Scientist: What is the target?

Colleague: An ArsR family transcriptional regulator from Pseudomonadota, possibly just one domain of it. The site is mostly helical, with a hydrophobic patch bordered by charged residues. Every structure and binding outcome here is computed, and none is measured.

Scientist: The target sequence is: MDAFSIQKARREQTRWRVLCWLDAHRPERMTDLALLALVQTLYQDATIHELQRELDYLADRNLLSIKRKGERWAMRLTYQGVDIVEYTVPCPDGIGRPKNPA

The starting binder, a nanobody, is: QVQLQESGGGLVQAGGSLRLSCAKSGRTSFTIEMGWFRQAPGKEREFVAAIDFVRLTTNYADSVKGRFTILRDKGMNTAYLQMNSLEPEDTAVYYCAARGLEDLGTGRYDFWGQGTQVTVSS

This is the structural model for those sequences.
Amino acid sequence: MDAFSIQKARREQTRWRVLCWLDAHRPERMTDLALLALVQTLYQDATIHELQRELDYLADRNLLSIKRKGERWAMRLTYQGVDIVEYTVPCPDGIGRPKNPA
Amino acid sequence: QVQLQESGGGLVQAGGSLRLSCAKSGRTSFTIEMGWFRQAPGKEREFVAAIDFVRLTTNYADSVKGRFTILRDKGMNTAYLQMNSLEPEDTAVYYCAARGLEDLGTGRYDFWGQGTQVTVSS
């Protein structure tokens, strides 16, 4: 497996896991630092910049909202993000949602 | 501070079913794992089932696989243990336990309920 395919899978998995963790923590927001600690259980070398890039990707697609105060980010799912996690809508490309709910 | 309260225990005939509930209350960081343990008289506390919220998986002790199912209710912070095909050997006090994000990597459950008695008669 080449490095491009590995990085694509990592981004898609990270996006999916972020949505799931935010769903599990609703209705409260999660900080980017808390999410980074969780991402690092899957990808030990994950950085805050890598995570913030994926958070921006999801926000651009209106799946979560980001509240920014200085260097600190806090995220919550939008209604569209909830729909993805709850399998009530098709999952867009770029998000590694499993075919069937758990 | 997190508080856990079990309910749903009782007396049931062998082959029967019970559903235990664990309500989590109080201020919390992200809950990384919730689980069920049991302790029979004269025995050590043993693992029964857990939900791993980080990996999005469930795990079961071999002795309960296929008979017990751990479930959760989103937005209510409640976990359930559905126990089917109960046997007299399942008789125990059942405890709910949880780990928060601050306990990541420790392998310990820092929050425990008081327990609920399950008695399975012949």

Numbering sequentially along each chain, how do they meet?

Colleague: In CDR1, the binder's F30 nestles among the target's W21, A24, H25, M30 and L38. In CDR2, F53 and V54 make backbone hydrogen bonds to target W21. V54 also bonds to target R17 and leans on W21, L38 and T41, while L56 covers target C20. In CDR3, L101 meets target A34 and L38, and L104 meets target A37 and T41.

Scientist: What do L to Y at position 101 and L to K at position 104 do to complex formation?

Colleague: It is predicted to be strongly disfavoured. The leucines covered target A34, A37, L38 and T41, and the variant has no reliable placement. A bulky ring and a charge may suit that largely nonpolar surface poorly, though their effects can't be separated. The start remains the current lead.

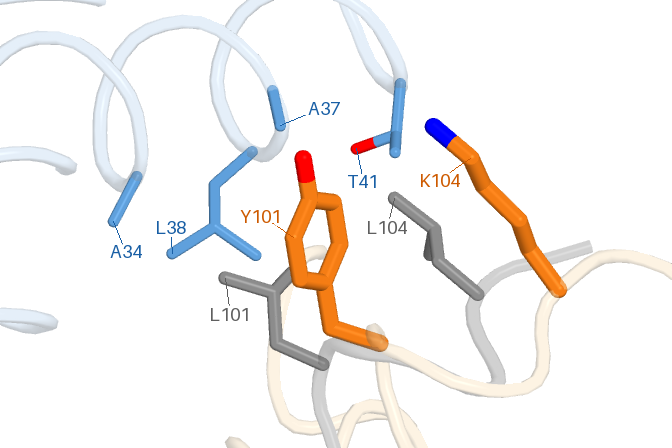
L to Y at 101 and L to K at 104 near target A34, A37, L38 and T41, with old side chains gray, new ones orange and target residues blue. These views use one predicted model apiece and draw its polar contacts as dashes; the text follows the consensus of the predictions, so the two can differ.

Scientist: Do T to G at position 28, I to T at 32, F to A at 53 and G to N at 105 weaken binding?

Colleague: No, they strengthen predicted binding, and all four enter the current lead. A53 keeps the backbone hydrogen bond to target W21, so that bond needs no ring. Position 28 still grazes target H25 and E28, position 32 loses a faint touch on target L38, and 105 stays clear. These contacts don't explain the gain.

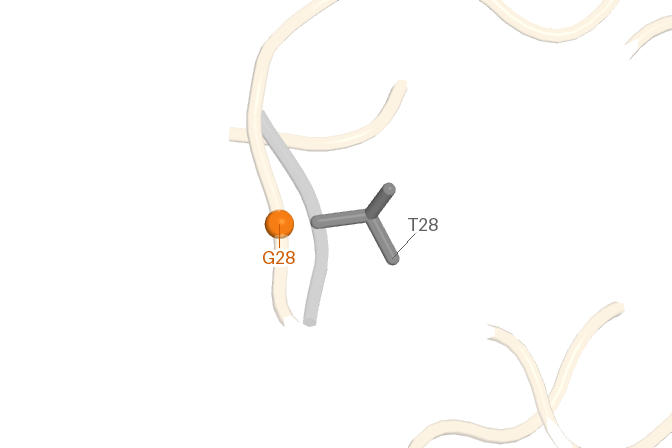
T to G at 28, with no target residue close enough to draw.

Scientist: Do F to Y at position 30 and L to V at position 104 leave binding unchanged?

Colleague: No, predicted binding falls sharply, so both are dropped. Y30 keeps target H25 and M30, reaches A34 and hydrogen-bonds to the backbone of target T31, but abandons W21, A24 and L38. The shorter V104 loses target T41. The new bond and a contact between binder K74 and target R26 apparently can't repay the lost packing.

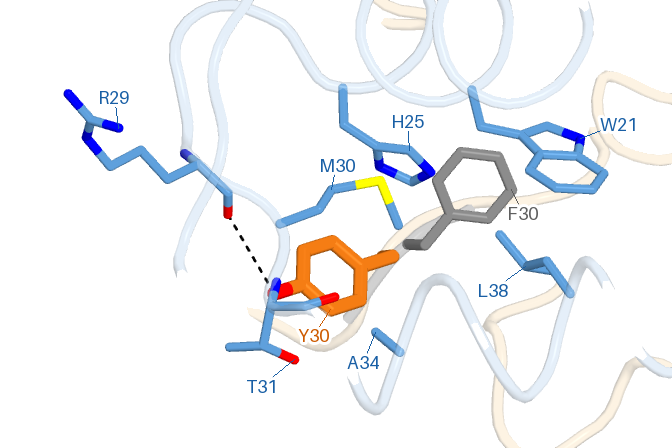
F to Y at 30, with target W21, H25, M30, T31, A34 and L38.

Scientist: Is binding preserved with V to W at position 54 and R to W at position 55?

Colleague: No, it's predicted to be greatly reduced, with no convincing docking, and the current lead stands. V54 fitted against target L38 and T41, while R55 only skimmed target R17, T41 and L42. Two indoles may crowd the backbone bonds that 54 made to target R17 and W21.

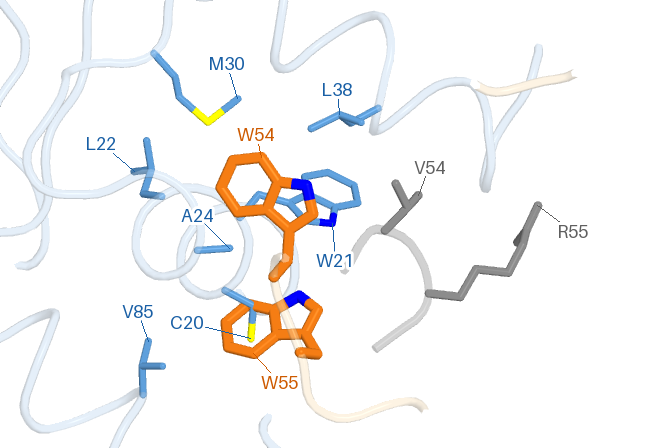
V to W at 54 and R to W at 55, overlaid on the earlier pose near target C20, W21, A24 and L38.

Scientist: What should I expect from G to T at position 28, S to L at 29, R to T at 55 and L to I at 101?

Colleague: Complex formation is predicted to suffer badly, so none is kept. The variant finds no dependable pose. Only L101 had substantial contact, with target A34 and L38. Isoleucine branches closer to the backbone and might fit worse, but the other mutations could equally be responsible.

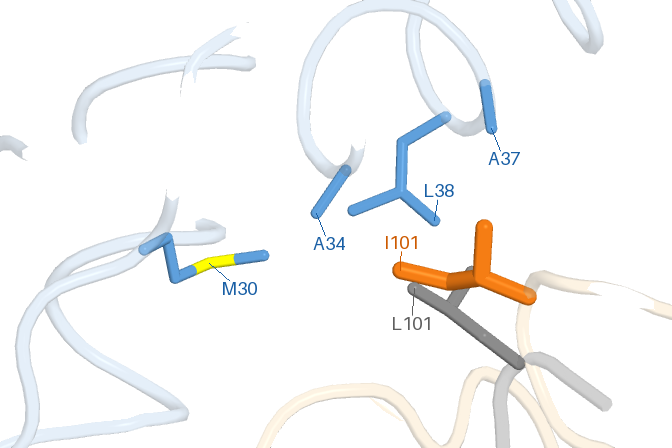
L to I at 101, with target M30, A34, A37 and L38.

Scientist: Does F to W at position 30 weaken binding?

Colleague: Yes, drastically in the prediction, and F30 stays. Phenylalanine filled the space among target W21, A24, H25, M30 and L38, whereas the tryptophan variant can't be placed with confidence. This lone mutation suggests that the pocket selects for size and shape beyond aromatic character.

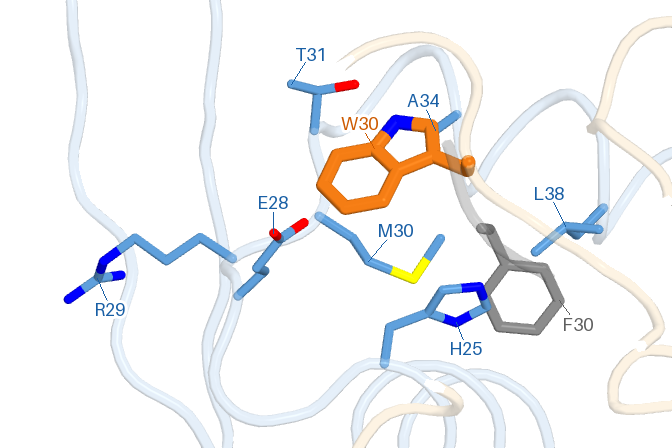
F to W at 30, with target H25, M30, A34 and L38.

Scientist: Is binding unchanged by S to G at position 29, V to T at 54, L to M at 56 and L to T at 101?

Colleague: No, modelled binding drops steeply and the pose becomes uncertain, so all are discarded. V54 and L101 both rested on target L38, L56 lay against target R17 and C20, and S29 brushed target H25. Burying threonine hydroxyls near L38 could be costly, though that isn't isolated.

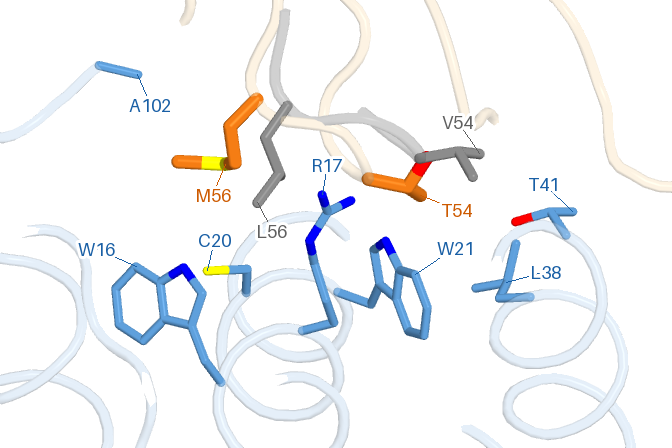
V to T at 54 and L to M at 56, overlaid on the earlier pose near target R17, C20, W21, L38 and T41.

Scientist: Does binding survive R to Y at position 27, F to M at 30, V to S at 54 and L to P at 104?

Colleague: It's predicted to be far weaker, with no trustworthy pose, and nothing carries forward. R27 only grazed target E28, but F30, V54 and L104 covered much of the patch from target W21 to T41. Losing a ring, adding a hydroxyl and constraining CDR3 with proline could each contribute.

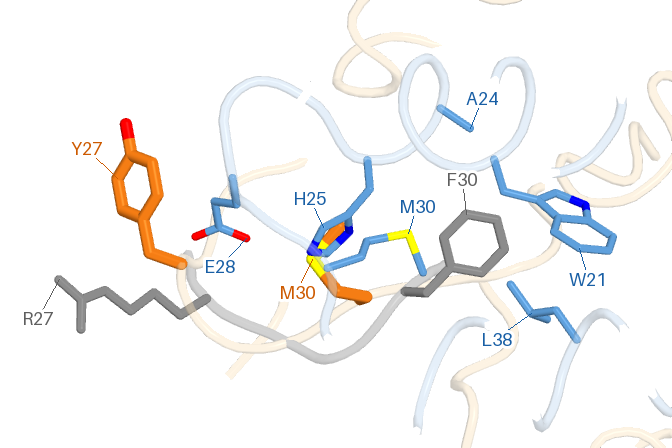
F to M at 30 and R to Y at 27, overlaid on the earlier pose near target W21, H25, E28, M30 and L38.

Scientist: How does A to I at position 53 affect complex formation?

Colleague: It is predicted to be disfavoured, so A53 stays. I53 only skims target W21 and A24, losing the backbone bond to W21, and binder M76 loses its backbone bond to A24. Both phenylalanine and alanine allowed the W21 bond, so isoleucine's branching near the backbone may matter more than its size.

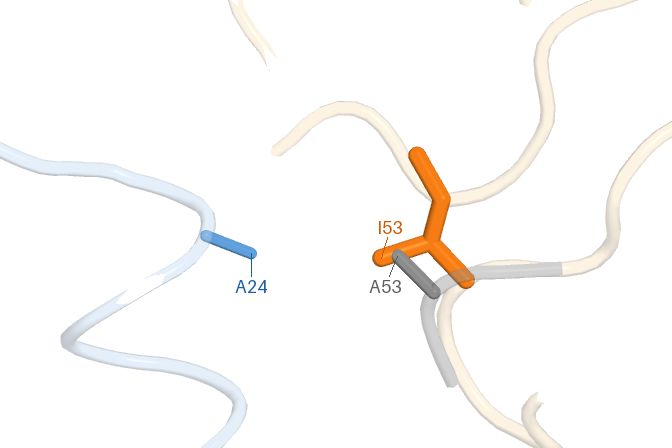
A to I at 53, beside target A24.

Scientist: Does G to N at position 28 weaken binding?

Colleague: Yes, the prediction is weaker, and G28 remains. Its light touch on target H25 and E28 disappears with asparagine. That is little to lose, so glycine may instead help by letting CDR1 bend favourably.

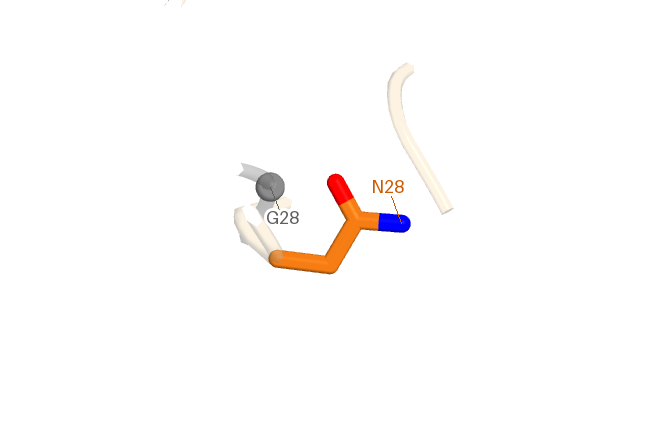
G to N at 28, with no target residue within drawing range.

Scientist: Do T to V at position 32 and L to F at position 56 leave binding unchanged?

Colleague: No, predicted binding goes up, and this becomes the current lead. Position 56 trades target R17 for A24 while keeping C20, and 32 stays off the target. Binder R27 gains a salt bridge to target E28, though V54 loses packing with target L38, and M76 with target A24. The broad ring plausibly covers the helix better, but V32 may contribute.

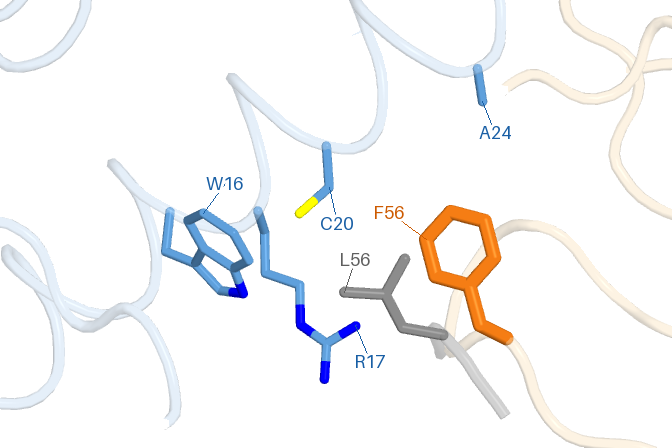
L to F at 56, with target W16, R17, C20 and A24.

Scientist: Is binding preserved with D to G at position 110?

Colleague: Yes, essentially preserved in the prediction, so the current lead stays. Neither residue engages the target. Binder N77 loses a hydrogen bond to the backbone of target R26, apparently at little cost.

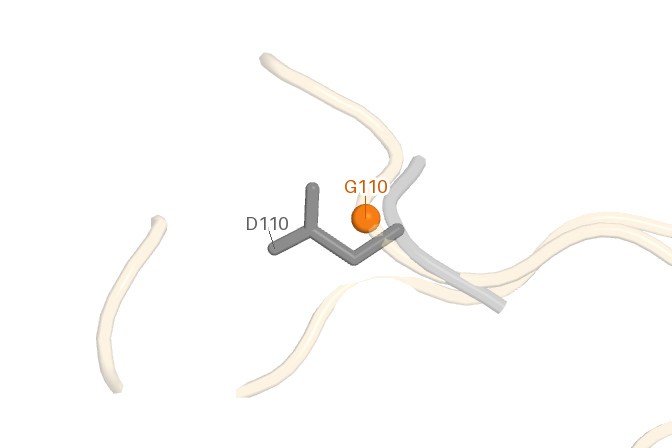
D to G at 110, with no target residue near enough to show.

Scientist: What is the forecast for S to E at position 29?

Colleague: Complex formation is predicted to be about the same, and S29 stays. Either residue just brushes target H25. The salt bridge from binder R27 to target E28 disappears, suggesting that it is dispensable.

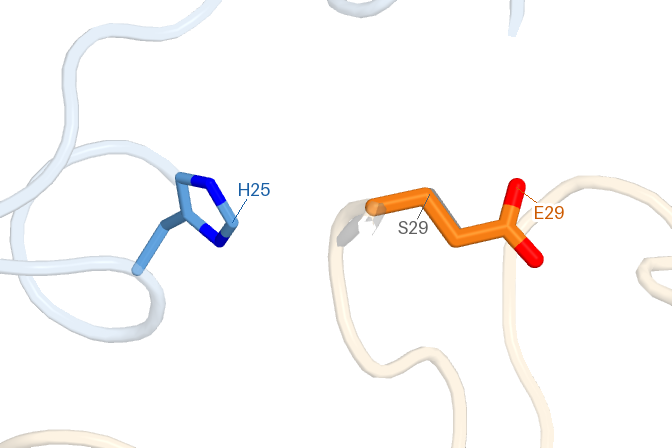
S to E at 29, beside target H25.

Scientist: Do R to E at position 55 and Y to F at position 109 weaken binding?

Colleague: No, predicted binding looks unaffected, and neither is adopted. R55 hydrogen-bonded to the backbone of target T41, whereas E55 merely grazes target R17 and L42. Position 109 stays out of contact. Tolerating a charge reversal suggests that 55 lies on a forgiving edge.

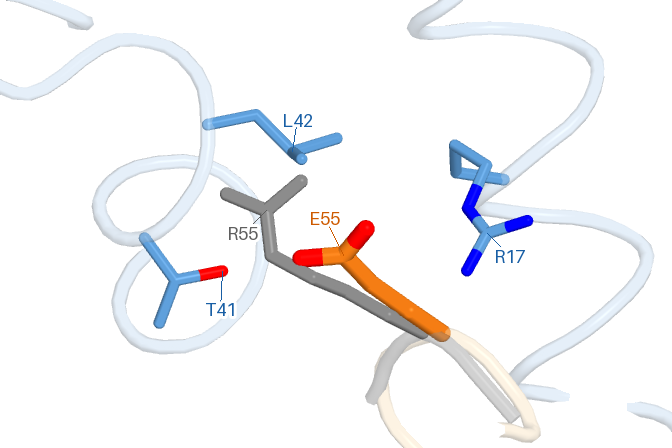
R to E at 55, with target R17, T41 and L42.

Scientist: Is binding unchanged with G to E at position 28 and V to P at position 54?

Colleague: No, it's predicted to plunge, with no credible docking, so both are dropped. V54 made a backbone bond to target W21, and proline lacks an amide hydrogen and restricts the loop. The new glutamate also replaces a glycine near the target's own E28, risking repulsion. Either could matter.

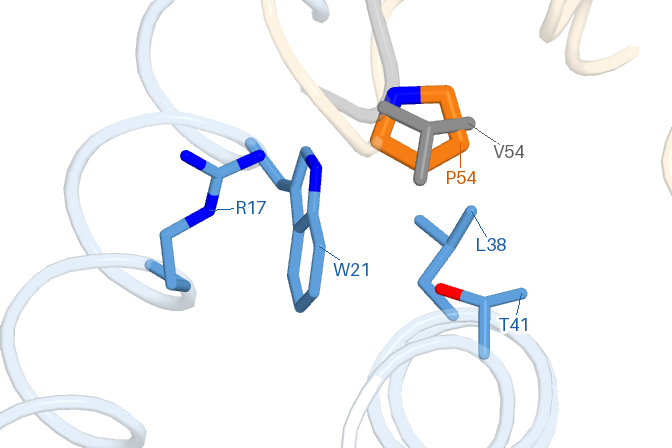
V to P at 54, with target R17, W21, L38 and T41.

Scientist: Is binding preserved with S to E at position 29 and D to N at position 52?

Colleague: Yes, essentially, by prediction, and the current lead stands. E29 skims target H25 and now A34, while 52 stays clear. Binder V54 gains target L38 and F56 gains target W21, but R55 nears the like-charged target R17. Binder A53 and M76 lose their backbone bonds to target W21 and A24. The changes may offset each other.

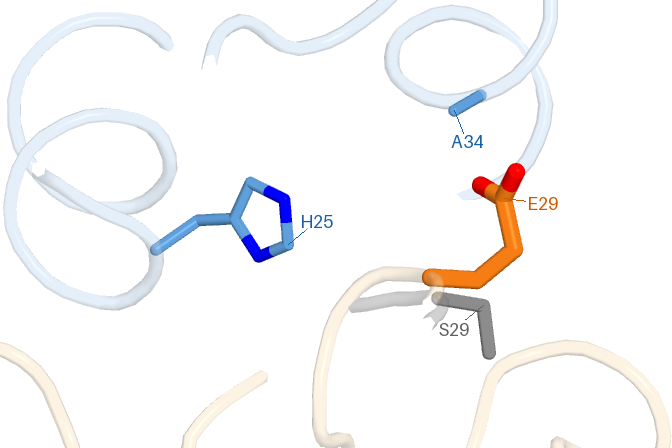
S to E at 29, with target H25 and A34.

Scientist: How does complex formation respond to T to S at position 31?

Colleague: It is predicted to be heavily disfavoured, so threonine stays. Position 31 loses only a faint touch on target H25, but binder F30 loses target W21, and R27 loses packing with target E28. Binder F56 picks up W21, and K74 swaps packing on target E86 for a salt bridge with target D23. Threonine's methyl may help hold CDR1 so that F30 seats properly.

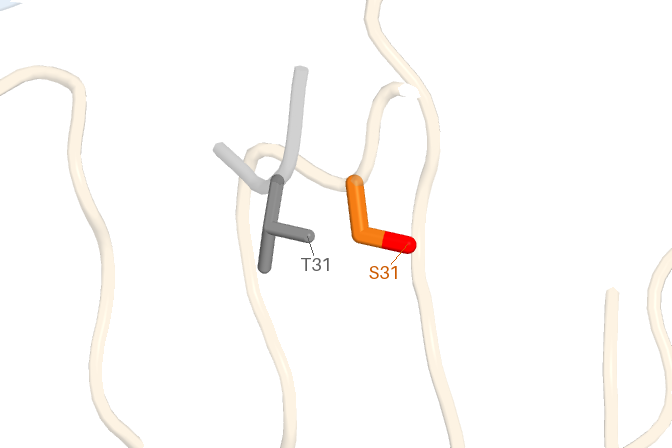
T to S at 31, with no target residue close enough to draw.

Scientist: Does G to L at position 100 weaken binding?

Colleague: No, it strengthens predicted binding and joins the current lead. Neither residue makes lasting target contact, yet binder V54 regains target L38 and F56 reaches target W21. Binder R27 loses packing with target E28, and N77 its bond to target R26. Leucine may steady CDR3 and so indirectly improve the fit.

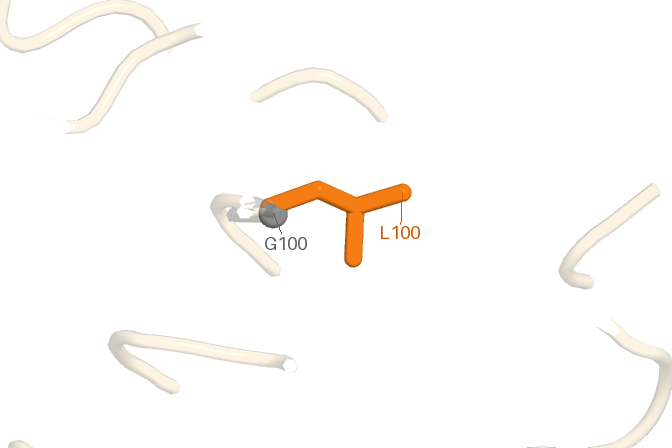
G to L at 100, with no target residue within drawing range.

Scientist: Do R to S at position 27 and V to A at position 54 leave binding unchanged?

Colleague: No, predicted binding falls a long way, and both are rejected. S27 loses the salt bridge to target E28. A54 keeps its backbone bond to target W21 but loses R17, L38 and T41, although binder F56 gains R17. Since that salt bridge seemed dispensable earlier, I suspect the shrunken side chain at 54, but this step can't prove it.

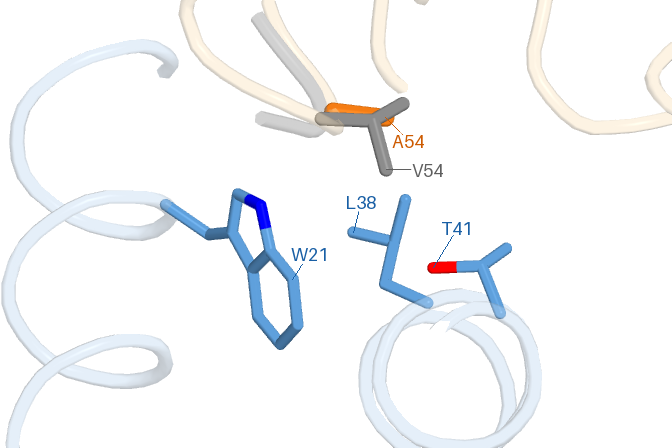
V to A at 54, with target W21, L38 and T41.

Scientist: Which design is best overall?

Colleague: The one carrying G28, V32, A53, F56, L100 and N105. It is predicted to bind far better than the start, with a confidently modelled interface. Its sequence is: QVQLQESGGGLVQAGGSLRLSCAKSGRGSFTVEMGWFRQAPGKEREFVAAIDAVRFTTNYADSVKGRFTILRDKGMNTAYLQMNSLEPEDTAVYYCAARLLEDLNTGRYDFWGQGTQVTVSS

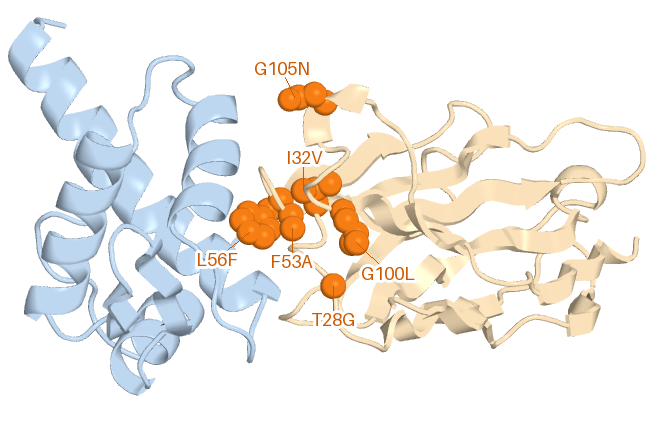
The final complex, with the target pale blue, the binder pale orange and side chains that differ from the start as orange spheres.

Scientist: What does this target want from a binder?

Colleague: The predictions favor close hydrophobic coverage around target W21 and L38. That means phenylalanine at binder position 30, compact valine at 54 and, probably, phenylalanine at 56. Leucines at 101 and 104 cover target A34, L38 and T41, though neither was changed alone. Alanine at 53 accommodates the backbone bond to target W21.

Behind those contacts, the predictions favor glycine at 28, threonine at 31 and leucine at 100, probably for loop shape. Binder R27, K74 and M76 add peripheral contacts with target E28, E86 and A24, while 29, 55 and 110 look tolerant.

They argue against tryptophan at 30, isoleucine at 53, asparagine at 28 and serine at 31. From the combined mutations, they also caution against polar, oversized or undersized side chains, or proline, on the hydrophobic patch.